Substitutions in a nanobody against a RelE/ParE family toxin

The binder covers a surface where helices meet a strand, with hydrophobic side chains in the middle and charged ones around the rim. The target is a type II toxin-antitoxin system RelE/ParE family toxin from Rhodobacterales, possibly a single domain of it, and the binder is a 124-residue nanobody. All structures and binding effects here are predicted by computer, not measured.

Target sequence: MKLHLKPRARADLLAIRAWGEDTWGPQRSREFLEGLIEAIERLLEFPHLGRARPAFFPGLRSIRYRGYVIFYIPEADRIEVIAVLHERRNQAALDFASRVEES

Starting nanobody: QVQLQESGGGLVQAGGSLRLSCTVSGRTSSAYAMGWFRQAAGKGREFVAAMRLSDDKTYHTDSVKGRFTISKDSAKNTMYLQMNSLKPEDTAVYYCAHDLLGVDFYSADGYDNWGQGTQVTVSS

Predicted complex (target, then binder):
């Protein structure tokens, strides 16, 4: 089983890295991002660990990591990471269907 | 910013070995993973191997597993691909790549910076 980042999920993570480097400096940003990535990788062992979020998109699930929500869909051979958003962001405004349809 | 340079390619007989090097220059502290891809004539780039730099975990495509070994020398800012038991189907241009996130190792789209490539030709 493998991780796959949808293009905008990758952009979400790069933005988080850039913000952390600006706010805390490179070392603390690296430590934070490493922990976030470790939380995502746990989904490889426990694909259904997260809370079901069918109101946003069928099959969508989410987990939390230190103020962020990681949205994903477990597939037979991979975990699809759809979005990584700050918990205070208006999640209902996000177009999850558009993100899922991107390769 | 970050620049990558491959070396060590060449012509080798089937069953032989080569060691490829990828030297990283510029601002080097931002990489979270490094990978090797290859492109045979008329085909797309395919994943060969990767290393996550935070914990040194390595990943290989099935066709090279047990034959190719990825390693690094942090003091020299260099990543290596040791290729043993080479086969004619390993003939390709080999590229090293730099990944800012270290999450999606298998897709070329997950890598931010690329080297120029080095030719490996395996003759029977």
């Amino acid at each position: 089983m493998k991780l796959h980042l949808k293009p905008r999920a990758r952009a979400d993570l790069l933005a988080i890295r850039a913000w952390g480097e600006d706010t805390w400096g490179p070392q603390r940003s690296r430590e934070f991002l490493e922990g976030l990535i470790e939380a995502i990788e746990r989904l490889l062992e426990f694909p259904h660990l997260g809370r079901a979020r069918p109101a946003f998109f069928p099959g969508l699930r989410s987990i939390r990591y230190r103020g962020y929500v990681i949205f994903y869909i477990p597939e037979a051979d991979r975990i699809e990471v759809i979005a990584v958003l700050h918990e205070r962001r208006n999640q209902a405004a996000l177009d999850f269907a558009s993100r899922v349809e991107e390769s | 910013q970050v620049q990558l340079q491959e070396s060590g390619g060449g012509l080798v007989q089937a069953g032989g070995s080569l060691r490829l090097s990828c030297t990283v220059s510029g601002r080097t502290s931002s990489a979270y993973a490094m990978g090797w891809f290859r492109q045979a004539a008329g085909k797309g780039r395919e994943f060969v191997a990767a290393m996550r730099l935070s914990d040194d975990k390595t990943y290989h495509t099935d066709s090279v597993k047990g034959r190719f070994t990825i390693s690094k020398d942090s003091a020299k800012n260099t990543m290596y691909l040791q290729m043993n038991s080479l086969k004619p189907e390993d003939t390709a241009v080999y590229y090293c790549a730099h990944d800012l996130l270290g999450v999606d190792f298998y897709s070329a789209d997950g890598y931010d910076n690329w080297g120029q490539g080095t030719q490996v030709t395996v003759s029977s």

Residues are numbered sequentially along each chain, not by an antibody scheme. The target's helices contribute R10, L13, L14, R17, R30, L33, E34, I37 and E41, and its strand runs through K2, L3, H4 and L5. The nanobody meets this surface mostly with CDR3, joined by CDR1 and CDR2. Each mutant is built on and compared with the current lead, initially the starting nanobody.

1. Y32N in CDR1 with S54N in CDR2 leaves predicted binding about the same. Y32 rests against target R17, R30 and L33, whereas the smaller asparagine only grazes L33 and I37. N54 sits closer against target E34 than serine does. A loss and a gain may cancel, and neither substitution is kept.

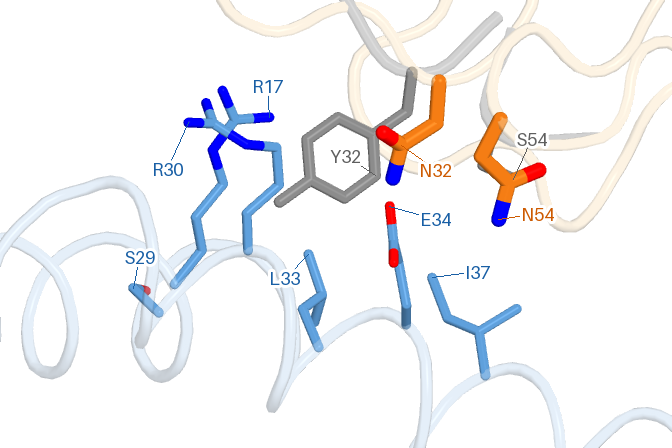
Y32N and S54N near target R17, R30, L33 and E34, with old side chains gray, new ones orange and target residues blue. These views use one predicted model apiece and draw its polar contacts as dashes; the text follows the consensus of the predictions, so the two can differ.

2. The mutant R52G, L101I, Y111P ranks worse. In the lead, CDR2's R52 forms a salt bridge with target E41, while in CDR3, L101 nestles among target R10, L13, L14 and L33 and Y111 brushes R10. The mutant cannot be placed reliably. Losing the charge, reshaping the leucine or constraining the loop with proline could each be responsible.

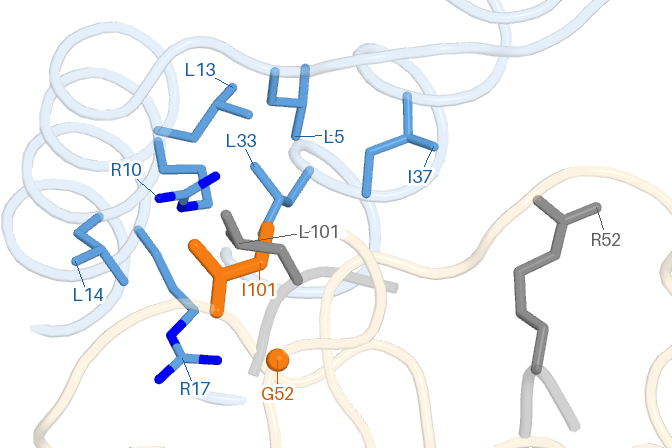
L101I and R52G, with target R10, L13, L14 and L33.

3. Combining S54F, V103N and Y106L is predicted to weaken binding. In the lead's CDR3, V103 lies against target L3, L5 and I37, and Y106 against K2. No dependable arrangement emerges for the mutant. A polar asparagine plausibly suits that hydrophobic patch poorly, but its effect is not isolated.

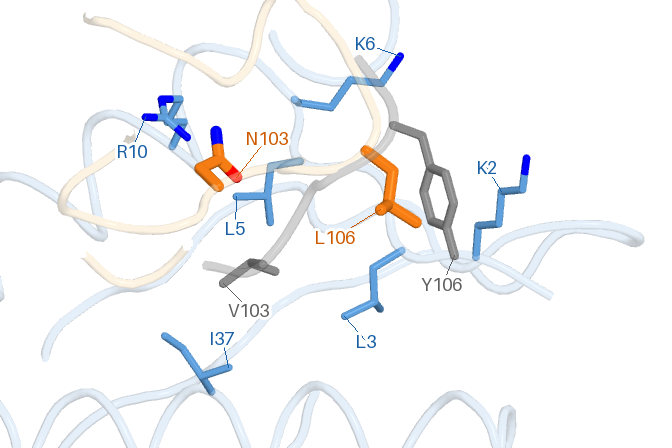
V103N and Y106L laid onto the earlier design's pose, near target K2, L3, L5 and I37.

4. With L101F and V103Y, predicted binding is weaker. Both substitutions put aromatic rings where compact aliphatic side chains meet the target's hydrophobic center. The binding mode becomes uncertain, perhaps because there is too little room for the rings.

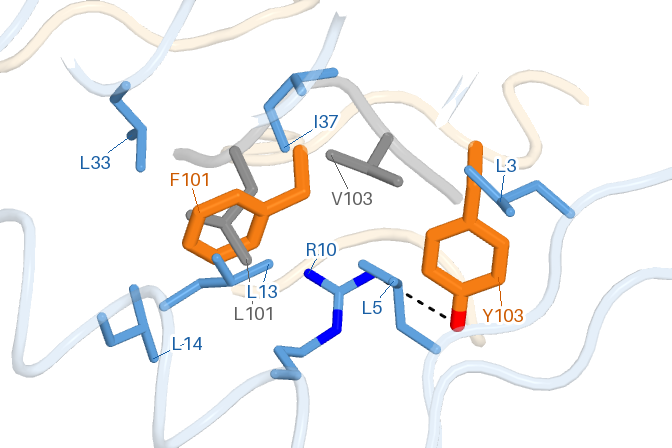
L101F and V103Y, with target L3, L5, L13, L14, L33 and I37.

5. Y32T, L101M and V103M together are expected to hurt. Threonine removes the ring lying against target R17, R30 and L33, and the methionines replace branched side chains with flexible ones. The model settles on no clear complex, hinting that shape matters here as well as hydrophobicity.

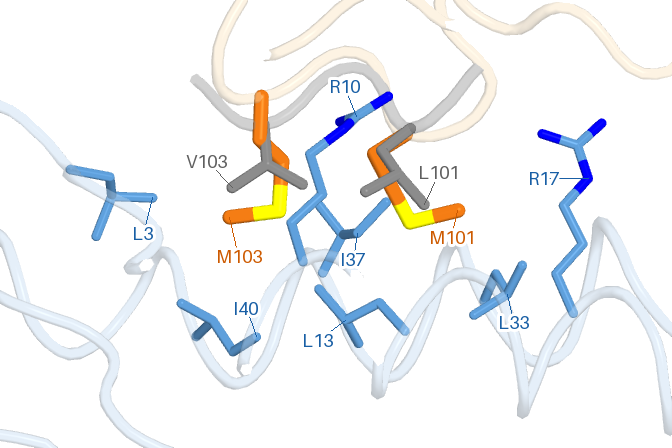
L101M and V103M, with target L3, L13, L33 and I37.

6. A mutant carrying S54A, G102A and V103A is less likely to bind, by the model. G102 skims target I37 and E41, so an added methyl group could crowd them or restrict the loop. A103 offers less surface to target L3, L5 and I37. These remain guesses, since the mutant's position is unresolved.

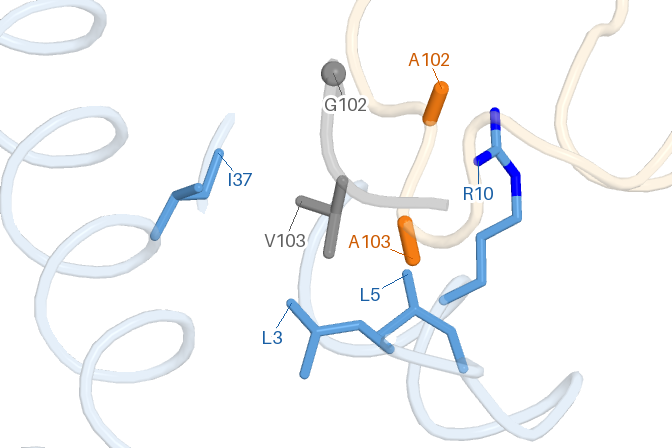
V103A and G102A laid onto the earlier design's pose, near target L3, L5, R10 and I37.

7. S54A alone makes no appreciable difference to predicted binding and is not kept. Alanine, like serine, just reaches target E34, so the hydroxyl seems dispensable. The previous mutant's decline therefore probably comes from G102A, V103A or both.

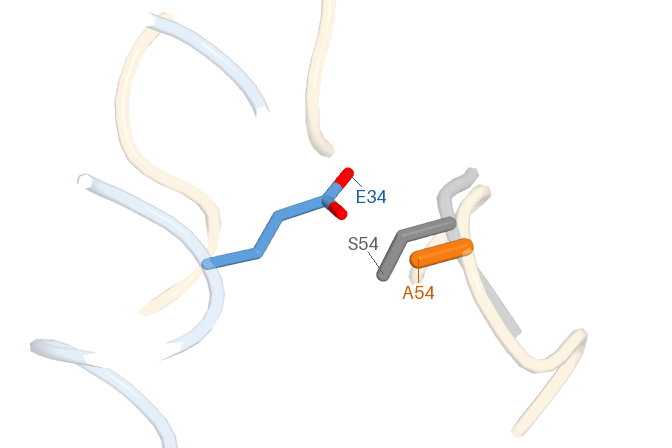
S54A beside target E34.

8. Y106S ranks worse. Tyrosine lies along target K2, and an aromatic ring makes a good partner for lysine's long side chain. With serine, the model finds no convincing placement, suggesting that the ring helps hold CDR3 against the strand.

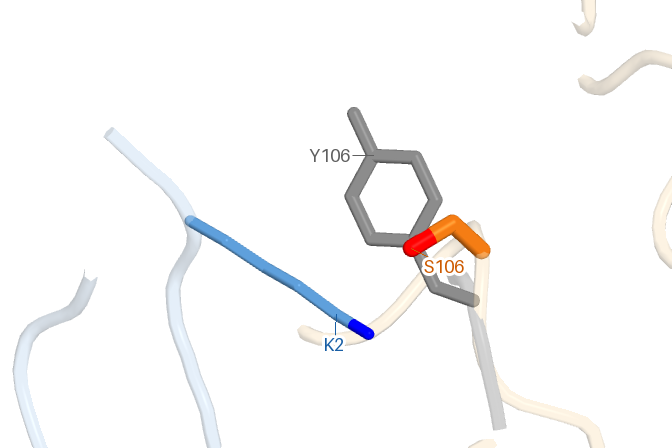
Y106S beside target K2.

9. S30R in CDR1 with L100G in CDR3 ranks about level with the lead. Both original residues make backbone hydrogen bonds to target R17, and L100 also leans on L14 and R17. Backbone bonds can survive a change of side chain, but this mutant's placement is uncertain, so the tie is weak evidence of tolerance. The lead is unchanged.

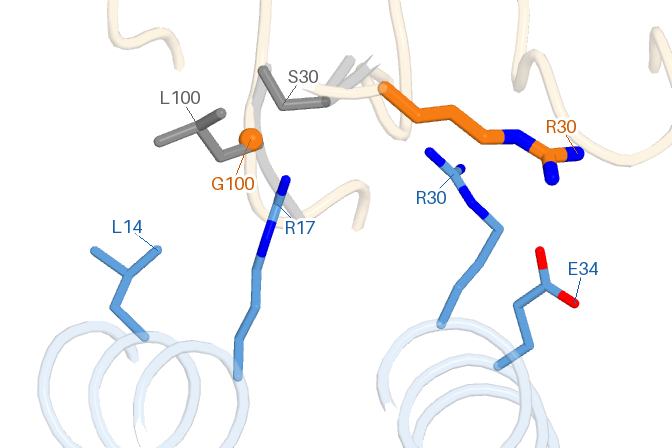
S30R and L100G laid onto the earlier design's pose, near target L14, R17, R30 and E34.

10. S54Y with Y111Q is predicted to strengthen binding greatly. Y54 lies firmly against target E34, which serine hardly reaches, while Q111 gives up a faint contact with R10. Elsewhere, the binder's D104 gains a hydrogen bond to the backbone of target L5 and a salt bridge with R10. The added surface at 54 is a plausible cause, though this pair cannot settle that. The mutant becomes the current lead.

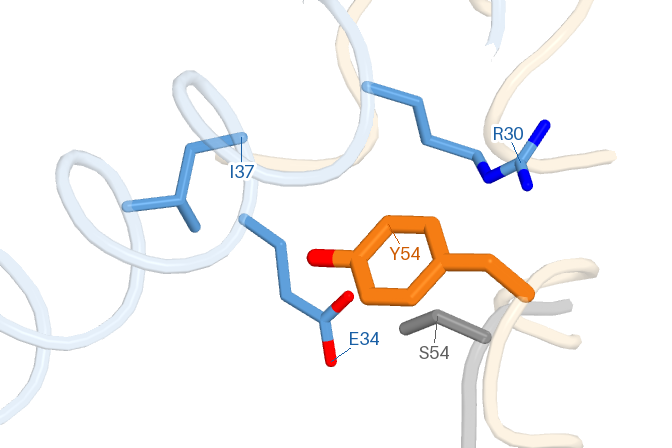
S54Y, with target R30, E34 and I37.

11. Predicted binding is stronger with S107D. This CDR3 serine has no lasting contact with the target, whereas aspartate forms a hydrogen bond with target H4. A carboxylate is a good acceptor for histidine and may help secure the loop at the strand. D107 joins the lead.

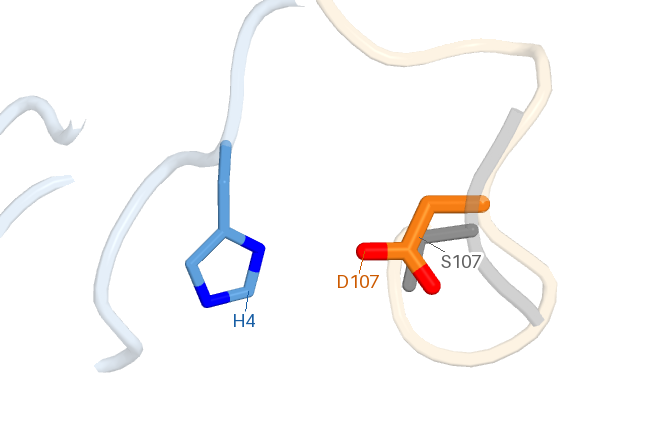
S107D beside target H4.

12. Q111Y, restoring the original tyrosine, leaves the ranking essentially unchanged and is not adopted. Neither residue touches the target consistently. Elsewhere, Y106 loses contact with target L3, D107 its bond to H4 and D112 its salt bridge with R10, so the contacts do not explain the tie. The result suggests that S54Y supplies most of the gain in mutant 10.

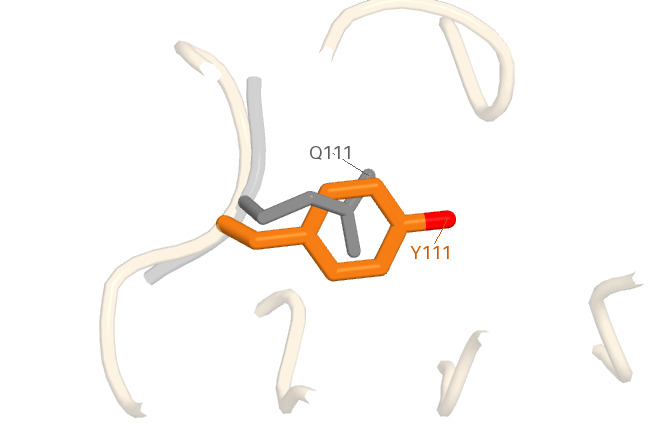
Q111Y, with no target residue close enough to be drawn.

13. Y32H, L100W and L101Y make the nanobody far less likely to bind, by the model. They alter the contacts of Y32 with target R17, R30 and L33, and replace the leucines lying on target R10, L13 and L14 with large rings. No trustworthy complex results. Crowding on the helix is one possible reason.

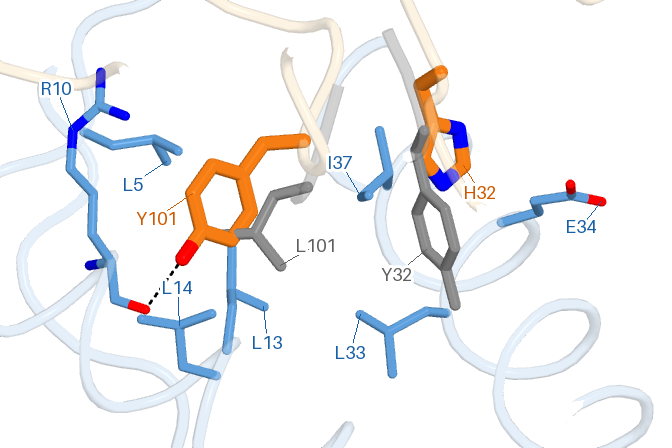
L101Y and Y32H, with target R10, L13, L14 and L33.

14. The CDR3 combination D104T, A108P and Q111Y is expected to help. D104 touches target L5 and pairs with R10, whereas T104 gives up that salt bridge and lies along L3, H4 and L5. Threonine's branched, uncharged side chain may suit the strand better. Positions 108 and 111 make no persistent contact before or after, though proline could stiffen the loop, and D107 loses its bond to target H4. No single substitution can be credited, and all three enter the lead.

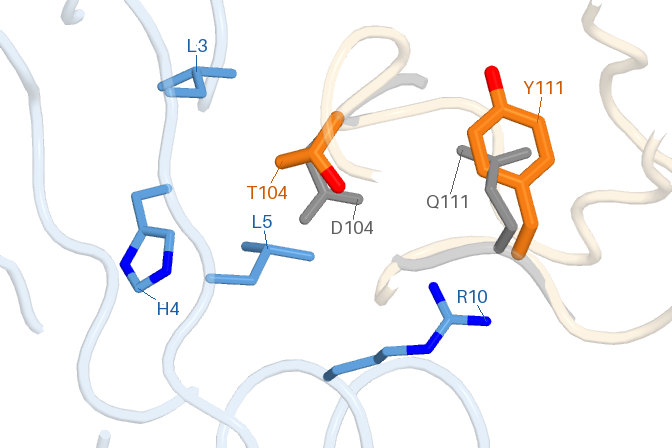
D104T and Q111Y, with target L3, H4, L5 and R10.

15. Y54T is predicted to weaken binding. Threonine keeps tyrosine's contacts with target R30 and E34 and even adds a hydrogen bond to E34, while T104 loses contact with target H4. The broad ring seems to be worth more than the new bond, consistent with small residues at 54 bringing no gain earlier. Y54 stays.

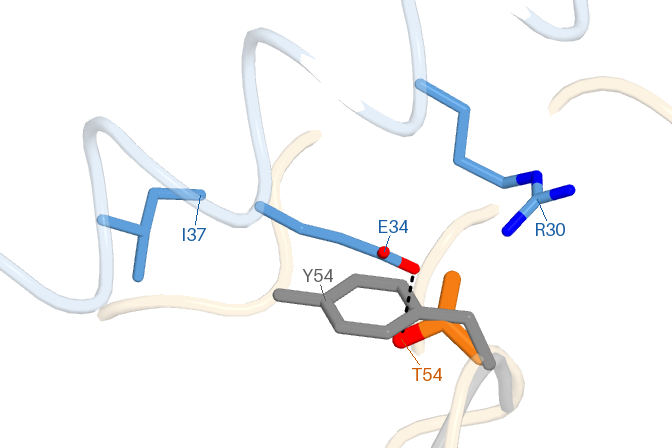
Y54T, with target R30, E34 and I37.

16. S30P, Y54V and L101Y together rank far worse. Proline constrains a backbone that hydrogen-bonds to target R17, valine removes the ring against R30 and E34, and tyrosine adds bulk against R10, L13 and L14. The model cannot position this mutant with confidence, and any of the three could contribute.

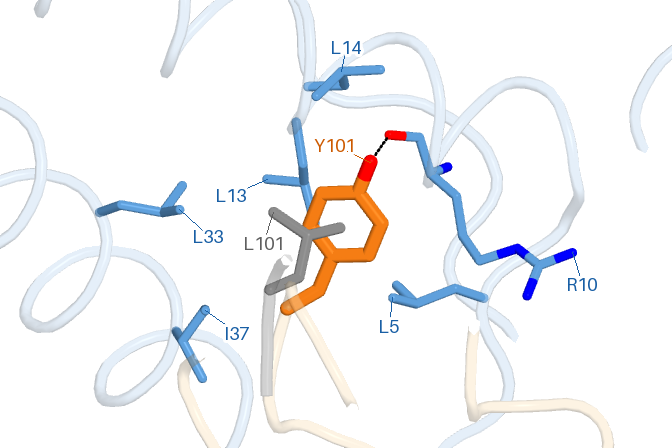
L101Y, with target R10, L13, L14 and L33.

The best design overall is mutant 14, which carries S54Y, D104T, S107D and A108P relative to the start. Its predicted binding is far stronger, and its interface is modelled with confidence.

Final nanobody: QVQLQESGGGLVQAGGSLRLSCTVSGRTSSAYAMGWFRQAAGKGREFVAAMRLYDDKTYHTDSVKGRFTISKDSAKNTMYLQMNSLKPEDTAVYYCAHDLLGVTFYDPDGYDNWGQGTQVTVSS

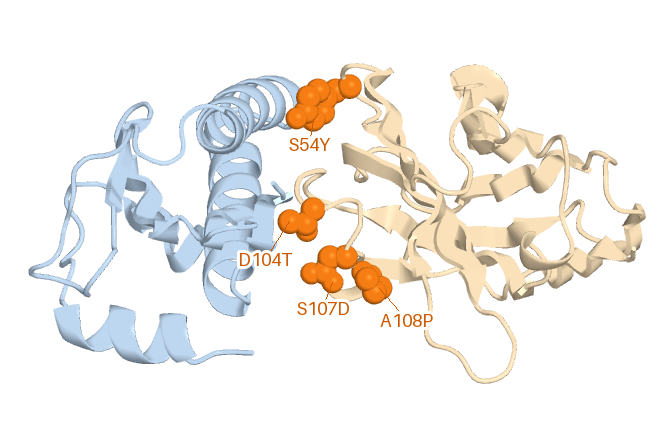
The final complex, with the target pale blue, the binder pale orange and side chains that differ from the start as orange spheres.

Against this target, the predictions favor compact, branched hydrophobic residues at the center: binder L101 on target R10, L13 and L14, and V103 on L5 and I37. Every mutant altering either ranks worse, although always with other substitutions present, so aromatic, polar, flexible or smaller replacements are best treated as risks.

At the edges, the predictions favor tyrosines lying along long, charged side chains: Y54 on target R30 and E34, and Y106 on K2 and L3, with a hydrogen bond to L3's backbone. Avoid shrinking either. Y32 covers target R17, R30 and L33, but the evidence that it is needed is thinner. Near the strand, aspartate is favored at 107, even though its bond to target H4 does not persist, and T104 and P108 are supported as part of a combination.

The best model also retains the polar rim: binder D99 and D112 pair with target R10, R52 pairs with E41, and backbone hydrogen bonds link S30 and L100 to R17 and G110 to R10. The favored approach is to preserve this rim and the hydrophobic center while adding contact at the margins.